The target is bS6, a protein of the small ribosomal subunit, from Chloroflexota bacteria. Its binding site is a face of beta strands with adjoining loops, where nonpolar and aromatic side chains lie among charged ones.

Target sequence: MLIQPAPRIRPYELMVVLDPDLSPEQLDQTIERIKGVITSNGGQIQEVIPWGRRRFCYPIRKKMEGHYVLMRAEMPAPATASLERTLRITEEVLRHLLVRLDED

The binder is a 118-residue nanobody with three binding loops, CDR1 to CDR3.

Starting sequence: EVQLVESGGGLVQPGGSLRLSCAASGFDFIWYRMSWVRQAPGKGLEWIGRIYLGGSAIYNPSLKSLVTISRDNSKNTLYLQMNSLRAEDTATYYCARVSSIDDGMDYWGQGTTVTVSS

Structure prediction before any mutation:
């Protein structure tokens, strides 16, 4: 029988760019859904920092701007795969970037 | 296209302070981690630190008490605050963009020179 140690909890920053055409309600619902993916996979949200609308250098799915939201979270490494997969199939999310805060 | 332009270097007396700036253009600045690196005359490159998207930073342990890295994402500008400068801090200071694929630095500025001398 193999006993695996518990996954390490690590700090991450998640930047998401959301569809600029979302209503305020849809924007909030999308943010809450993303937070739910993190928490349901053993993570904890530390901060949600809306950065506001920002124009792109190039169109993304025919949009020229989007809502930038930075999230700081702590999560076990396996949760990151679930989060990444969910973000890739979420239509409201134009772009995402997940970065682990390393000390090297 | 991608441009990083450092400024703020010059002559400063020992014990002084200096803030360097790095103006970024040609890419979506907030999407990238950024780094400061320096090179003293006749020496190799010395990593100073790296700043993450939201402003958290990690530092070379030997420099941690002397420097602070910050960024203003609304101005596409990276900063390096240096305090209690010594002659050994004389160097060319570079900002660099950290690759989104790995921890390598894929674009560098031309550098700004800091000379600490009485």
């Amino acid at each position: 029988m193999l006993i695996q140690p518990a996954p390490r909890i690590r700090p991450y920053e998640l930047m998401v760019v959301l569809d600029p055409d979302l209503s305020p309600e849809q924007l909030d619902q999308t943010i809450e859904r993303i937070k739910g993916v993190i928490t349901s996979n053993g993570g904890q949200i530390q901060e949600v920092i809306p950065w506001g609308r920002r124009r792109f250098c190039y169109p993304i799915r025919k949009k020229m701007e989007g809502h930038y939201v930075l999230m700081r979270a702590e999560m076990p490494a396996p949760a990151t795969a679930s989060l990444e997969r969910t973000l890739r199939i979420t239509e409201e999310v134009l772009r995402h970037l997940l970065v682990r805060l390393d000390e090297d | 296209e991608v441009q990083l332009v450092e400024s703020g270097g010059g002559l400063v007396q020992p014990g002084g302070s200096l803030r360097l700036s790095c103006a970024a253009s040609g890419f979506d600045f907030i999407w990238y981690r950024m780094s400061w690196v320096r090179q003293a005359p006749g020496k190799g490159l010395e990593w100073i630190g790296r700043i993450y998207l939201g402003g958290s930073a990690i530092y070379n342990p030997s420099l941690k008490s002397l420097v602070t890295i910050s960024r203003d994402n609304s101005k596409n500008t990276l900063y390096l605050q240096m305090n209690s400068l010594r002659a050994e801090d004389t160097a060319t200071y570079y900002c660099a963009r950290v690759s989104s694929i790995d921890d390598g630095m894929d674009y560098w500025g031309q550098g700004t020179t800091v000379t600490v001398s009485s």

None of these binders has been made or tested, so all structures and binding effects are predictions. Numbering is sequential along each chain, with no antibody scheme. Each variant is built on and compared with the baseline, the best design so far.

## Variant 1

Is Y52R+S99D predicted to gain affinity?

Result: No, predicted affinity falls sharply, and the baseline stays. In CDR2, binder Tyr52 rests against target Val99 and Leu101 and hydrogen-bonds to the backbone of target Asp102. Binder Ser99, in CDR3, has no lasting contact. The variant cannot be placed reliably on the target, and neither change can be blamed alone.

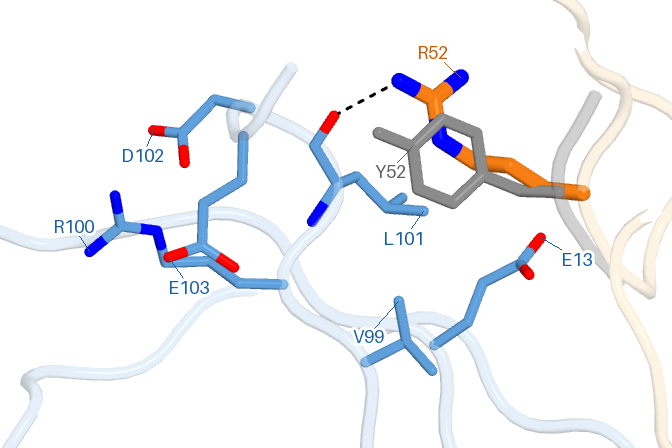
Y52R near target Val99, Leu101 and Asp102, with the old side chain gray, the new one orange and target residues blue. In every panel, a dashed line is a polar contact in that particular model; the discussion ignores those that don't recur across predictions.

## Variant 2

Is the W31L variant modelled as a weaker or stronger partner?

Result: Much weaker, by prediction, so it is dropped. Binder Trp31, in CDR1, spreads across target Met15, Val17, Tyr68, Arg95, His96 and Leu97. With leucine, no dependable binding arrangement emerges. A short, branched side chain may fit this broad patch poorly despite being hydrophobic.

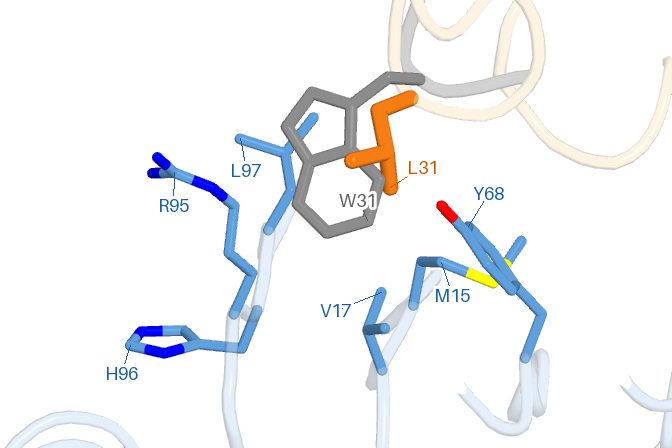
W31L beside target Met15, Val17, Tyr68 and Leu97.

## Variant 3

If the binder carried D28V+R50H+L53W+I58Y, would its predicted binding strengthen?

Result: No, it is expected to weaken greatly, and the baseline holds. Binder Asp28, in CDR1, forms salt bridges with target Arg54 and Arg95 and a hydrogen bond with Tyr68. In the binder's CDR2, Arg50 has no settled partner, the Leu53 backbone hydrogen-bonds to target Glu13, and Ile58 touches target Asp102. Valine cannot form salt bridges, but with four changes and an uncertain complex, the cause remains open.

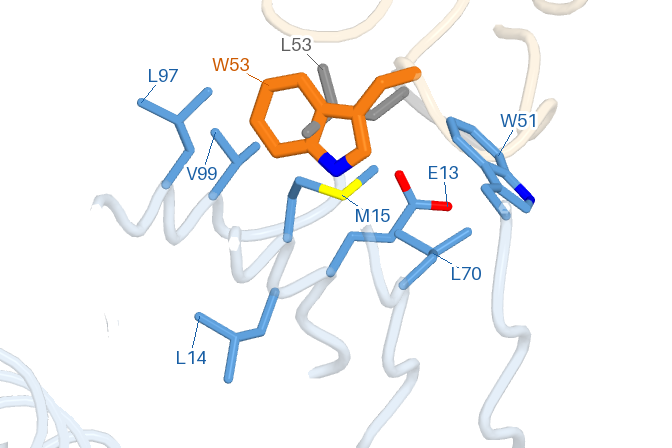
L53W near target Glu13, Met15, Leu70 and Leu97.

## Variant 4

Is L53Y+D103K predicted to bind better than, worse than or the same as the baseline?

Result: Far worse, and it is set aside. Binder Asp103, in CDR3, lies near the like charge of target Asp102, so lysine could ease a repulsion. Binder Leu53 bonds to target Glu13 through its backbone, which a bulky ring might displace. The modelled complex is too uncertain to confirm either idea.

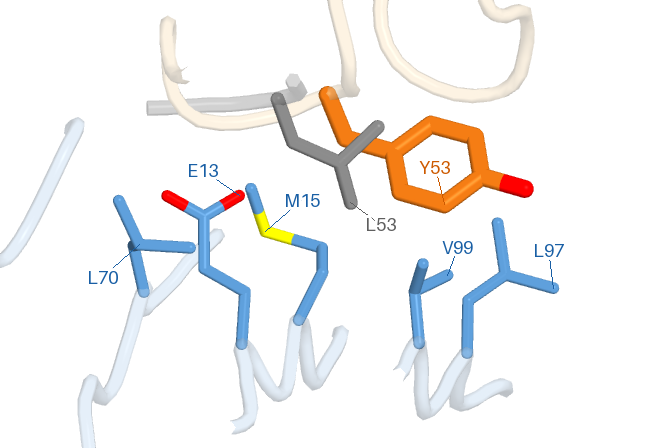
L53Y with target Glu13, Met15 and Val99.

## Variant 5

Is R33W expected to be a gain-of-affinity change?

Result: No, computed affinity drops steeply, so arginine stays. Binder Arg33, in CDR1, leans on target Val99, whereas the tryptophan variant finds no convincing placement. A rigid ring may not fit where a slender, flexible chain does.

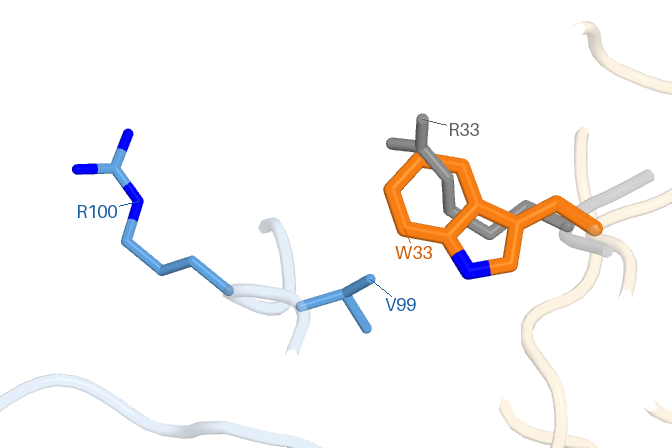
R33W beside target Val99 and Arg100.

## Variant 6

Does R50S+G54L make a weaker or stronger predicted partner?

Result: Much weaker, it appears, and neither change is kept. Binder Arg50 has no stable contact, but the backbone of binder Gly54 hydrogen-bonds to target Glu13 and Arg72. Glycine allows turns that leucine strains, so CDR2 may lose its shape, although there is no trustworthy structure to show this.

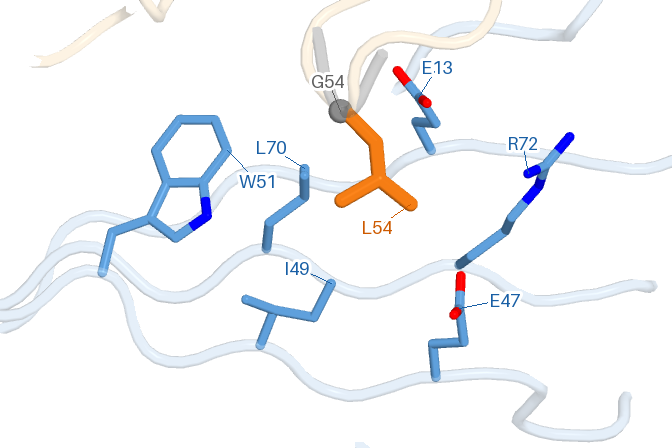
G54L near target Glu13, Glu47 and Arg72.

## Variant 7

With D28M+W31I, would modelled binding get stronger?

Result: No, it would weaken greatly, leaving the baseline in place. The binder gives up both the Asp28 charge that pairs with target Arg54 and Arg95 and the Trp31 ring that covers the patch around target Met15. Either loss could matter, and where the replacements would sit is unresolved.

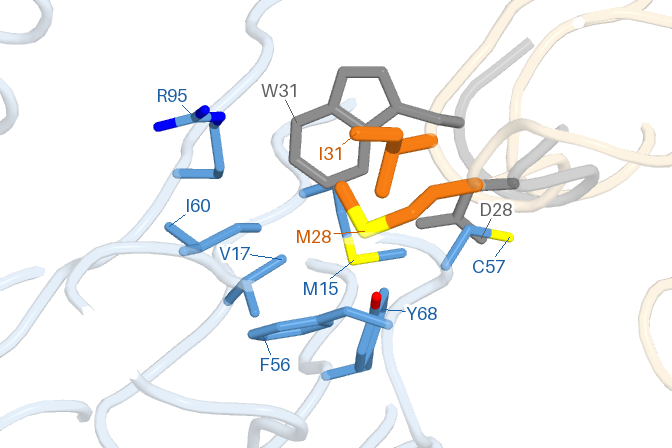
D28M+W31I with target Met15, Val17, Tyr68 and Arg95.

## Variant 8

Is predicted binding better, worse or the same with R50Y+L53N?

Result: Worse, so the baseline is unchanged. Of these two binder residues, only Leu53 has a steady contact, its backbone bond to target Glu13. Asparagine could in principle keep that bond, and the variant's position on the target is unclear, so the contacts do not explain the decline.

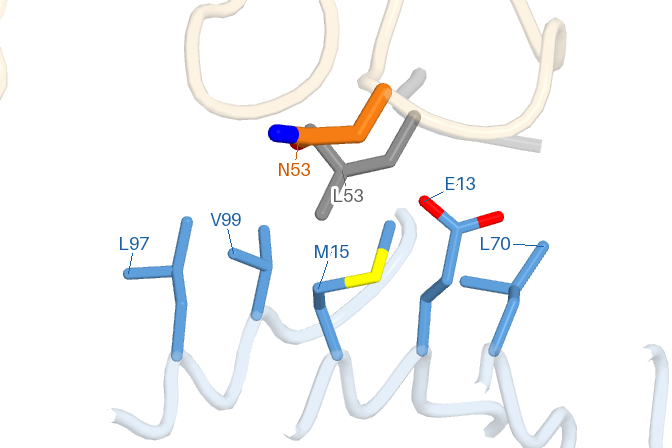
L53N near target Glu13, Met15, Leu97 and Val99.

## Variant 9

Does W31T raise computed affinity?

Result: No, it lowers it, and tryptophan stays. Threonine is probably too small and polar to replace binder Trp31 against target Met15, Val17 and Tyr68. With no reliable arrangement for either variant, it is unclear why the setback is milder than with leucine.

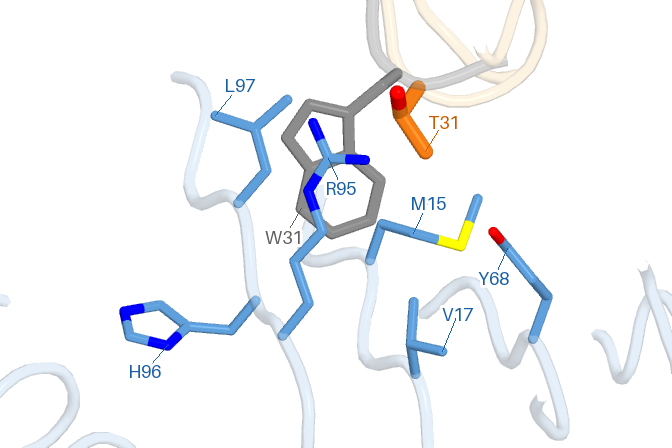
W31T beside target Met15, Val17 and Tyr68.

## Variant 10

Is the G55D+S56R variant a weaker or stronger partner in the predictions?

Result: Much stronger, it appears, and it becomes the baseline. Binder Gly55 and Ser56, in CDR2, only graze target Glu13 and Arg72. Now Asp55 forms a salt bridge with target Arg72, and Arg56 lies against target Leu101. Binder Leu53 also gains contact with target Leu97, while binder Gly54 loses its backbone bond to target Arg72. The added charge pairing and packing plausibly outweigh that loss, though the credit cannot be divided between the changes.

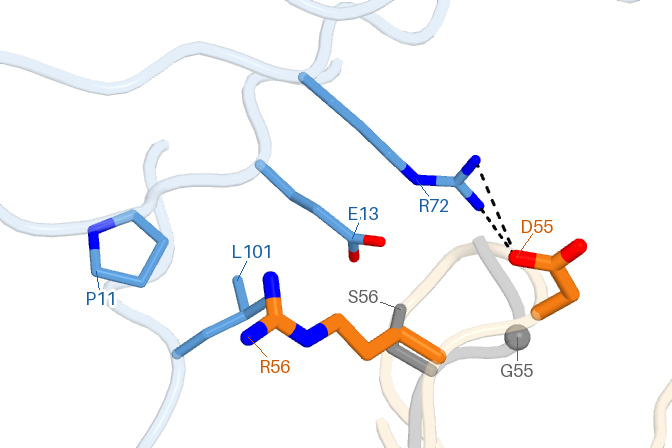
G55D+S56R with target Glu13, Arg72 and Leu101.

## Variant 11

If the binder carried D28N, would it be expected to bind more tightly?

Result: No, predicted binding weakens sharply, so aspartate is retained. In this baseline, binder Asp28 hydrogen-bonds to target Tyr68 and forms a salt bridge with target Arg95. Asn28 scarcely meets either, and binder Ile30 loses its packing against target Met15 and Arg54. Since asparagine is similar in size but neutral, the charge seems to anchor this stretch of CDR1.

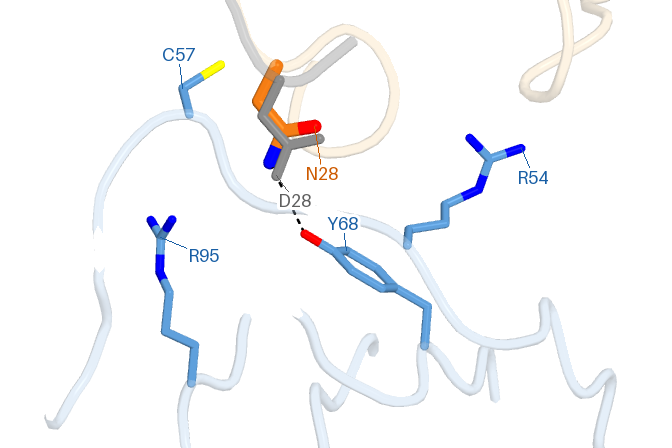
D28N near target Arg54, Tyr68 and Arg95.

## Variant 12

How does I30T+W31Y compare with the baseline in modelled binding: better, worse or the same?

Result: Worse, and it is discarded. Binder Ile30 touches target Met15, Trp51, Arg54 and Tyr68, of which Thr30 keeps only Trp51 and Arg54. Binder Tyr31 retains target Arg95, His96 and Leu97 and adds a hydrogen bond to the His96 backbone, but loses Met15, Val17 and Tyr68. Although binder Asp28 gains packing against target Tyr68, uncovering the hydrophobic patch probably costs more.

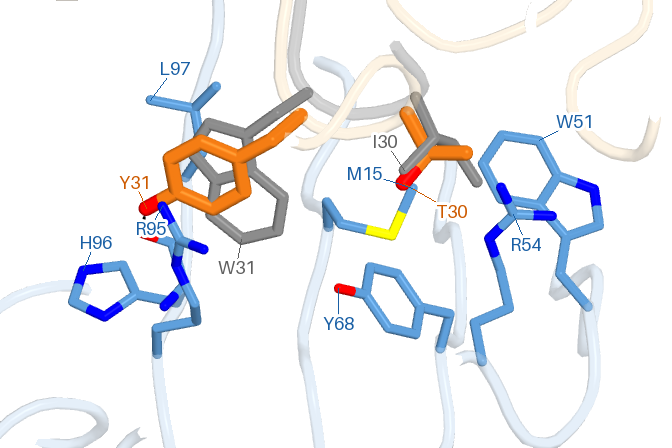
I30T+W31Y with target Met15, Trp51, Tyr68 and His96.

## Variant 13

Is I30L a predicted gain-of-affinity change?

Result: Yes, computed affinity improves, and this is the new baseline. Binder Leu30 meets the same target residues as isoleucine: Met15, Trp51, Arg54 and Tyr68. Nearby, binder Asp28 now also nestles against target Tyr68. Moving the side chain's branch one carbon outward may let CDR1 settle more snugly while staying just as hydrophobic.

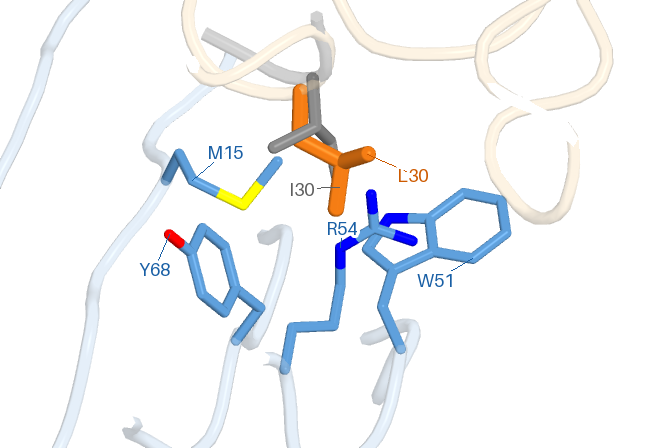
I30L among target Met15, Trp51, Arg54 and Tyr68.

## Variant 14

Is W31M+Y52S+D102T+D103K expected to give a weaker or stronger partner?

Result: Stronger, by prediction, and all four changes enter the baseline. Binder Met31 keeps tryptophan's contacts except target Leu97, perhaps because its long, unbranched chain adapts to the patch. Binder Ser52 trades tyrosine's contacts with target Val99, Leu101 and Asp102 for a hydrogen bond to target Glu13.

In CDR3, binder position 102 has no steady contact before or after, while D103K removes a likely repulsion from target Asp102 without finding a new partner. Binder Arg50 gains a hydrogen bond to the backbone of target Glu103, and binder Arg56 a salt bridge with target Glu47. No single change can claim the improvement.

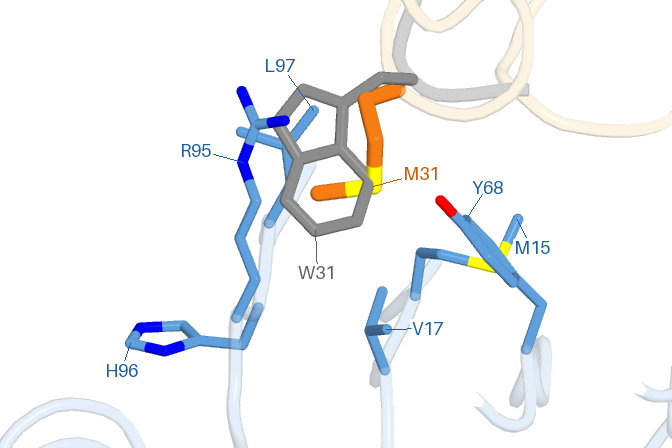
W31M beside target Met15, Val17, Tyr68, Arg95 and His96.

## Variant 15

Would S52R strengthen the computed binding?

Result: No, it would weaken it greatly, so serine stays. Binder Arg52 reaches target Val99, Leu101 and Asp104, bonding to the Leu101 backbone and forming a salt bridge with Asp104. However, the hydrogen bonds from binder Ser52 to target Glu13 and from binder Arg50 to target Glu103 disappear. The new contacts, mostly on the target's possibly mobile tail, seem a poor exchange.

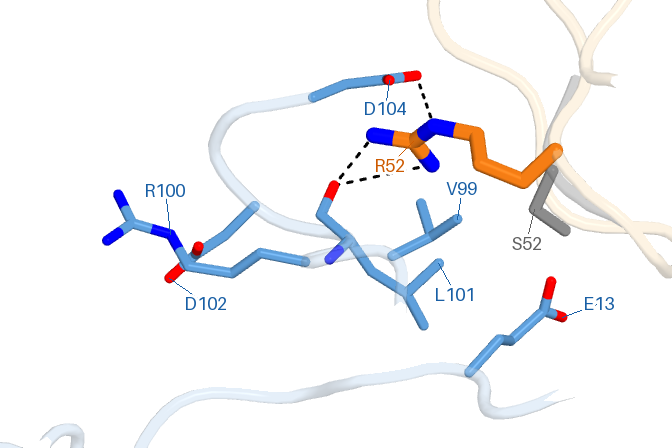
S52R near target Glu13, Val99, Leu101 and Asp104.

## Variant 16

Is L30F+R50G better than, worse than or equal to the baseline in predicted binding?

Result: Far worse, and the baseline stands. Binder Phe30 touches the same target residues as leucine, but binder Gly50 cannot reach the backbone of target Glu103, and binder Leu53 parts from target Met15. The lost hydrogen bond, crowding by the ring, or both could be responsible.

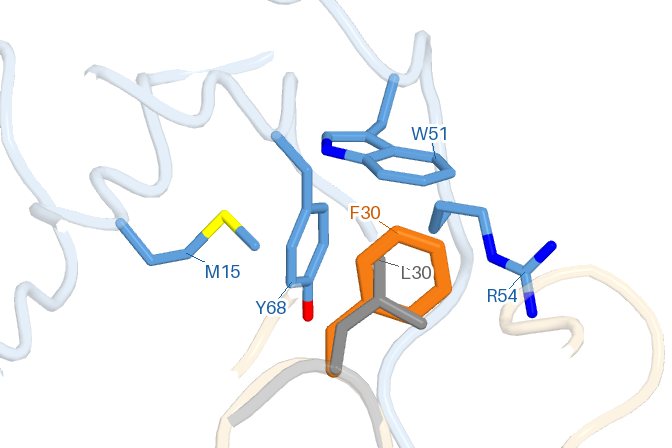
L30F among target Met15, Trp51, Arg54 and Tyr68.

## Variant 17

Does M31G improve modelled affinity?

Result: No, it reduces it severely, and methionine remains. Binder Met31 covers target Met15, Val17, Tyr68, Arg95 and His96, whereas glycine merely brushes Met15 and Leu97. Binder Leu30 also loses target Met15. Removing the side chain probably leaves a gap and loosens the loop.

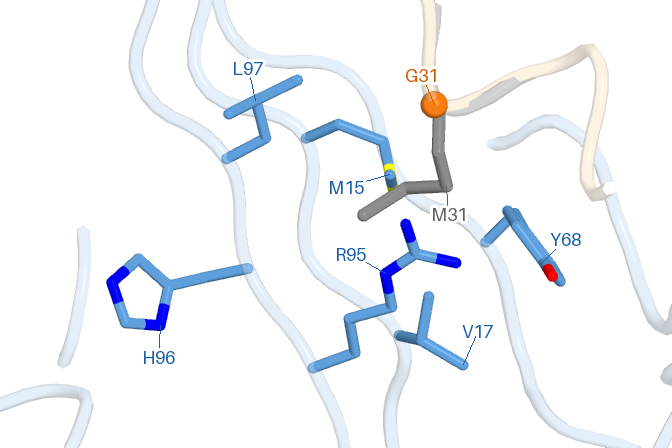
M31G beside target Met15, Val17, Tyr68 and Leu97.

## Variant 18

Is the R33Y+L53T variant a weaker or stronger predicted partner?

Result: Much weaker, it appears, so it is not kept. In the baseline, binder Arg33 touches target Val99, and binder Leu53 lies over target Met15, Leu97 and Val99 while its backbone bonds to Glu13. The variant has no well-defined placement. Threonine may cover too little of this nonpolar surface, or tyrosine may crowd it.

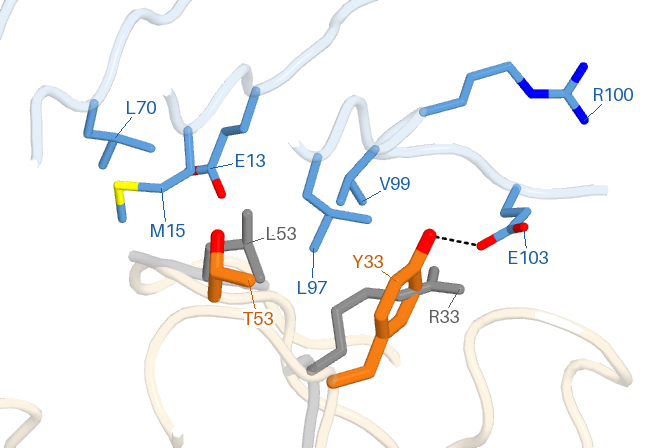
R33Y+L53T with target Glu13, Met15, Leu97 and Val99.

## Variant 19

If the binder carried D28Y+R33Q, would its predicted binding get stronger?

Result: No, it would weaken greatly, and the baseline holds. Binder Tyr28 lies against target Phe56, Cys57, Tyr58, Ile60 and Arg95 and hydrogen-bonds to the Tyr58 backbone, but forfeits aspartate's salt bridge to target Arg95 and bond to Tyr68. Binder Gln33 still touches target Val99. As with D28N, the missing negative charge is a likely cause, although R33Q may contribute.

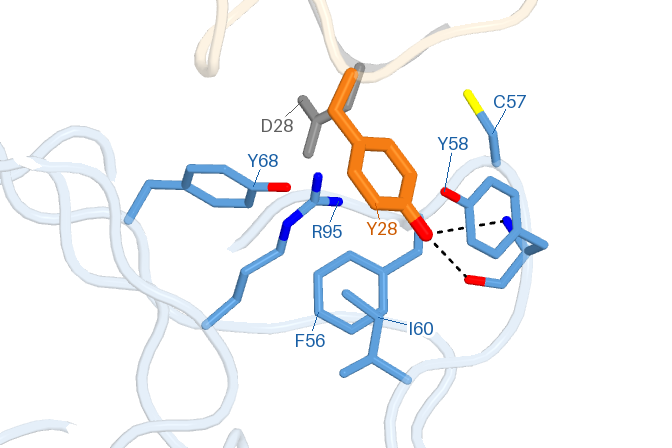
D28Y near target Phe56, Tyr58, Tyr68 and Arg95.

## The resulting design

The best design is variant 14, predicted to bind far better than the start. It carries I30L+W31M+Y52S+G55D+S56R+D102T+D103K.

Final sequence: EVQLVESGGGLVQPGGSLRLSCAASGFDFLMYRMSWVRQAPGKGLEWIGRISLGDRAIYNPSLKSLVTISRDNSKNTLYLQMNSLRAEDTATYYCARVSSITKGMDYWGQGTTVTVSS

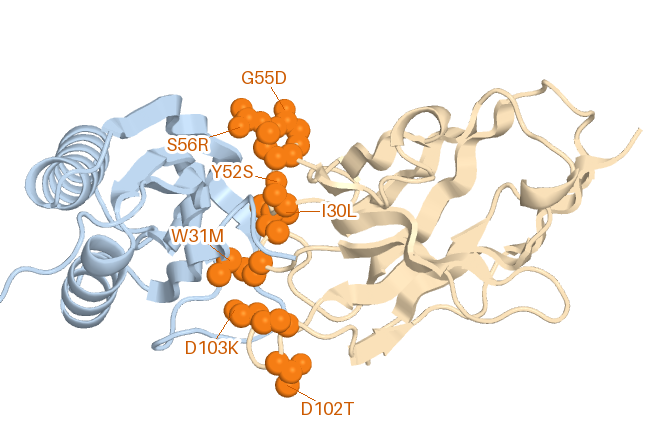
The final complex, with the target pale blue, the binder pale orange and side chains that differ from the start as orange spheres.

## What this target wants

The predictions favor an interface carried by CDR1 and CDR2. In CDR1, they favor aspartate at binder position 28, facing target Arg95 and Tyr68, and hydrophobic side chains at 30 and 31 that cover target Met15 and Tyr68. Leucine outperforms isoleucine at 30, and methionine or tryptophan serves at 31. Binder Arg33 is best retained against target Val99.

In CDR2, the favored design uses a small polar Ser52 and the backbones of Leu53 and Gly54 to hydrogen-bond to target Glu13, with the leucine side chain covering nonpolar surface. Binder Asp55 and Arg56 complement target Arg72 and Glu47, and binder Arg50 reaches the target's tail. Several of these preferences rest on combined changes, as does removing the acid at binder position 103.

The predictions argue against losing the charge at binder position 28, short or branched side chains at 31, arginine at 52, and probably aromatic rings at 33 or 53. Extra contacts alone are a poor guide when they displace a well-placed salt bridge or hydrogen bond.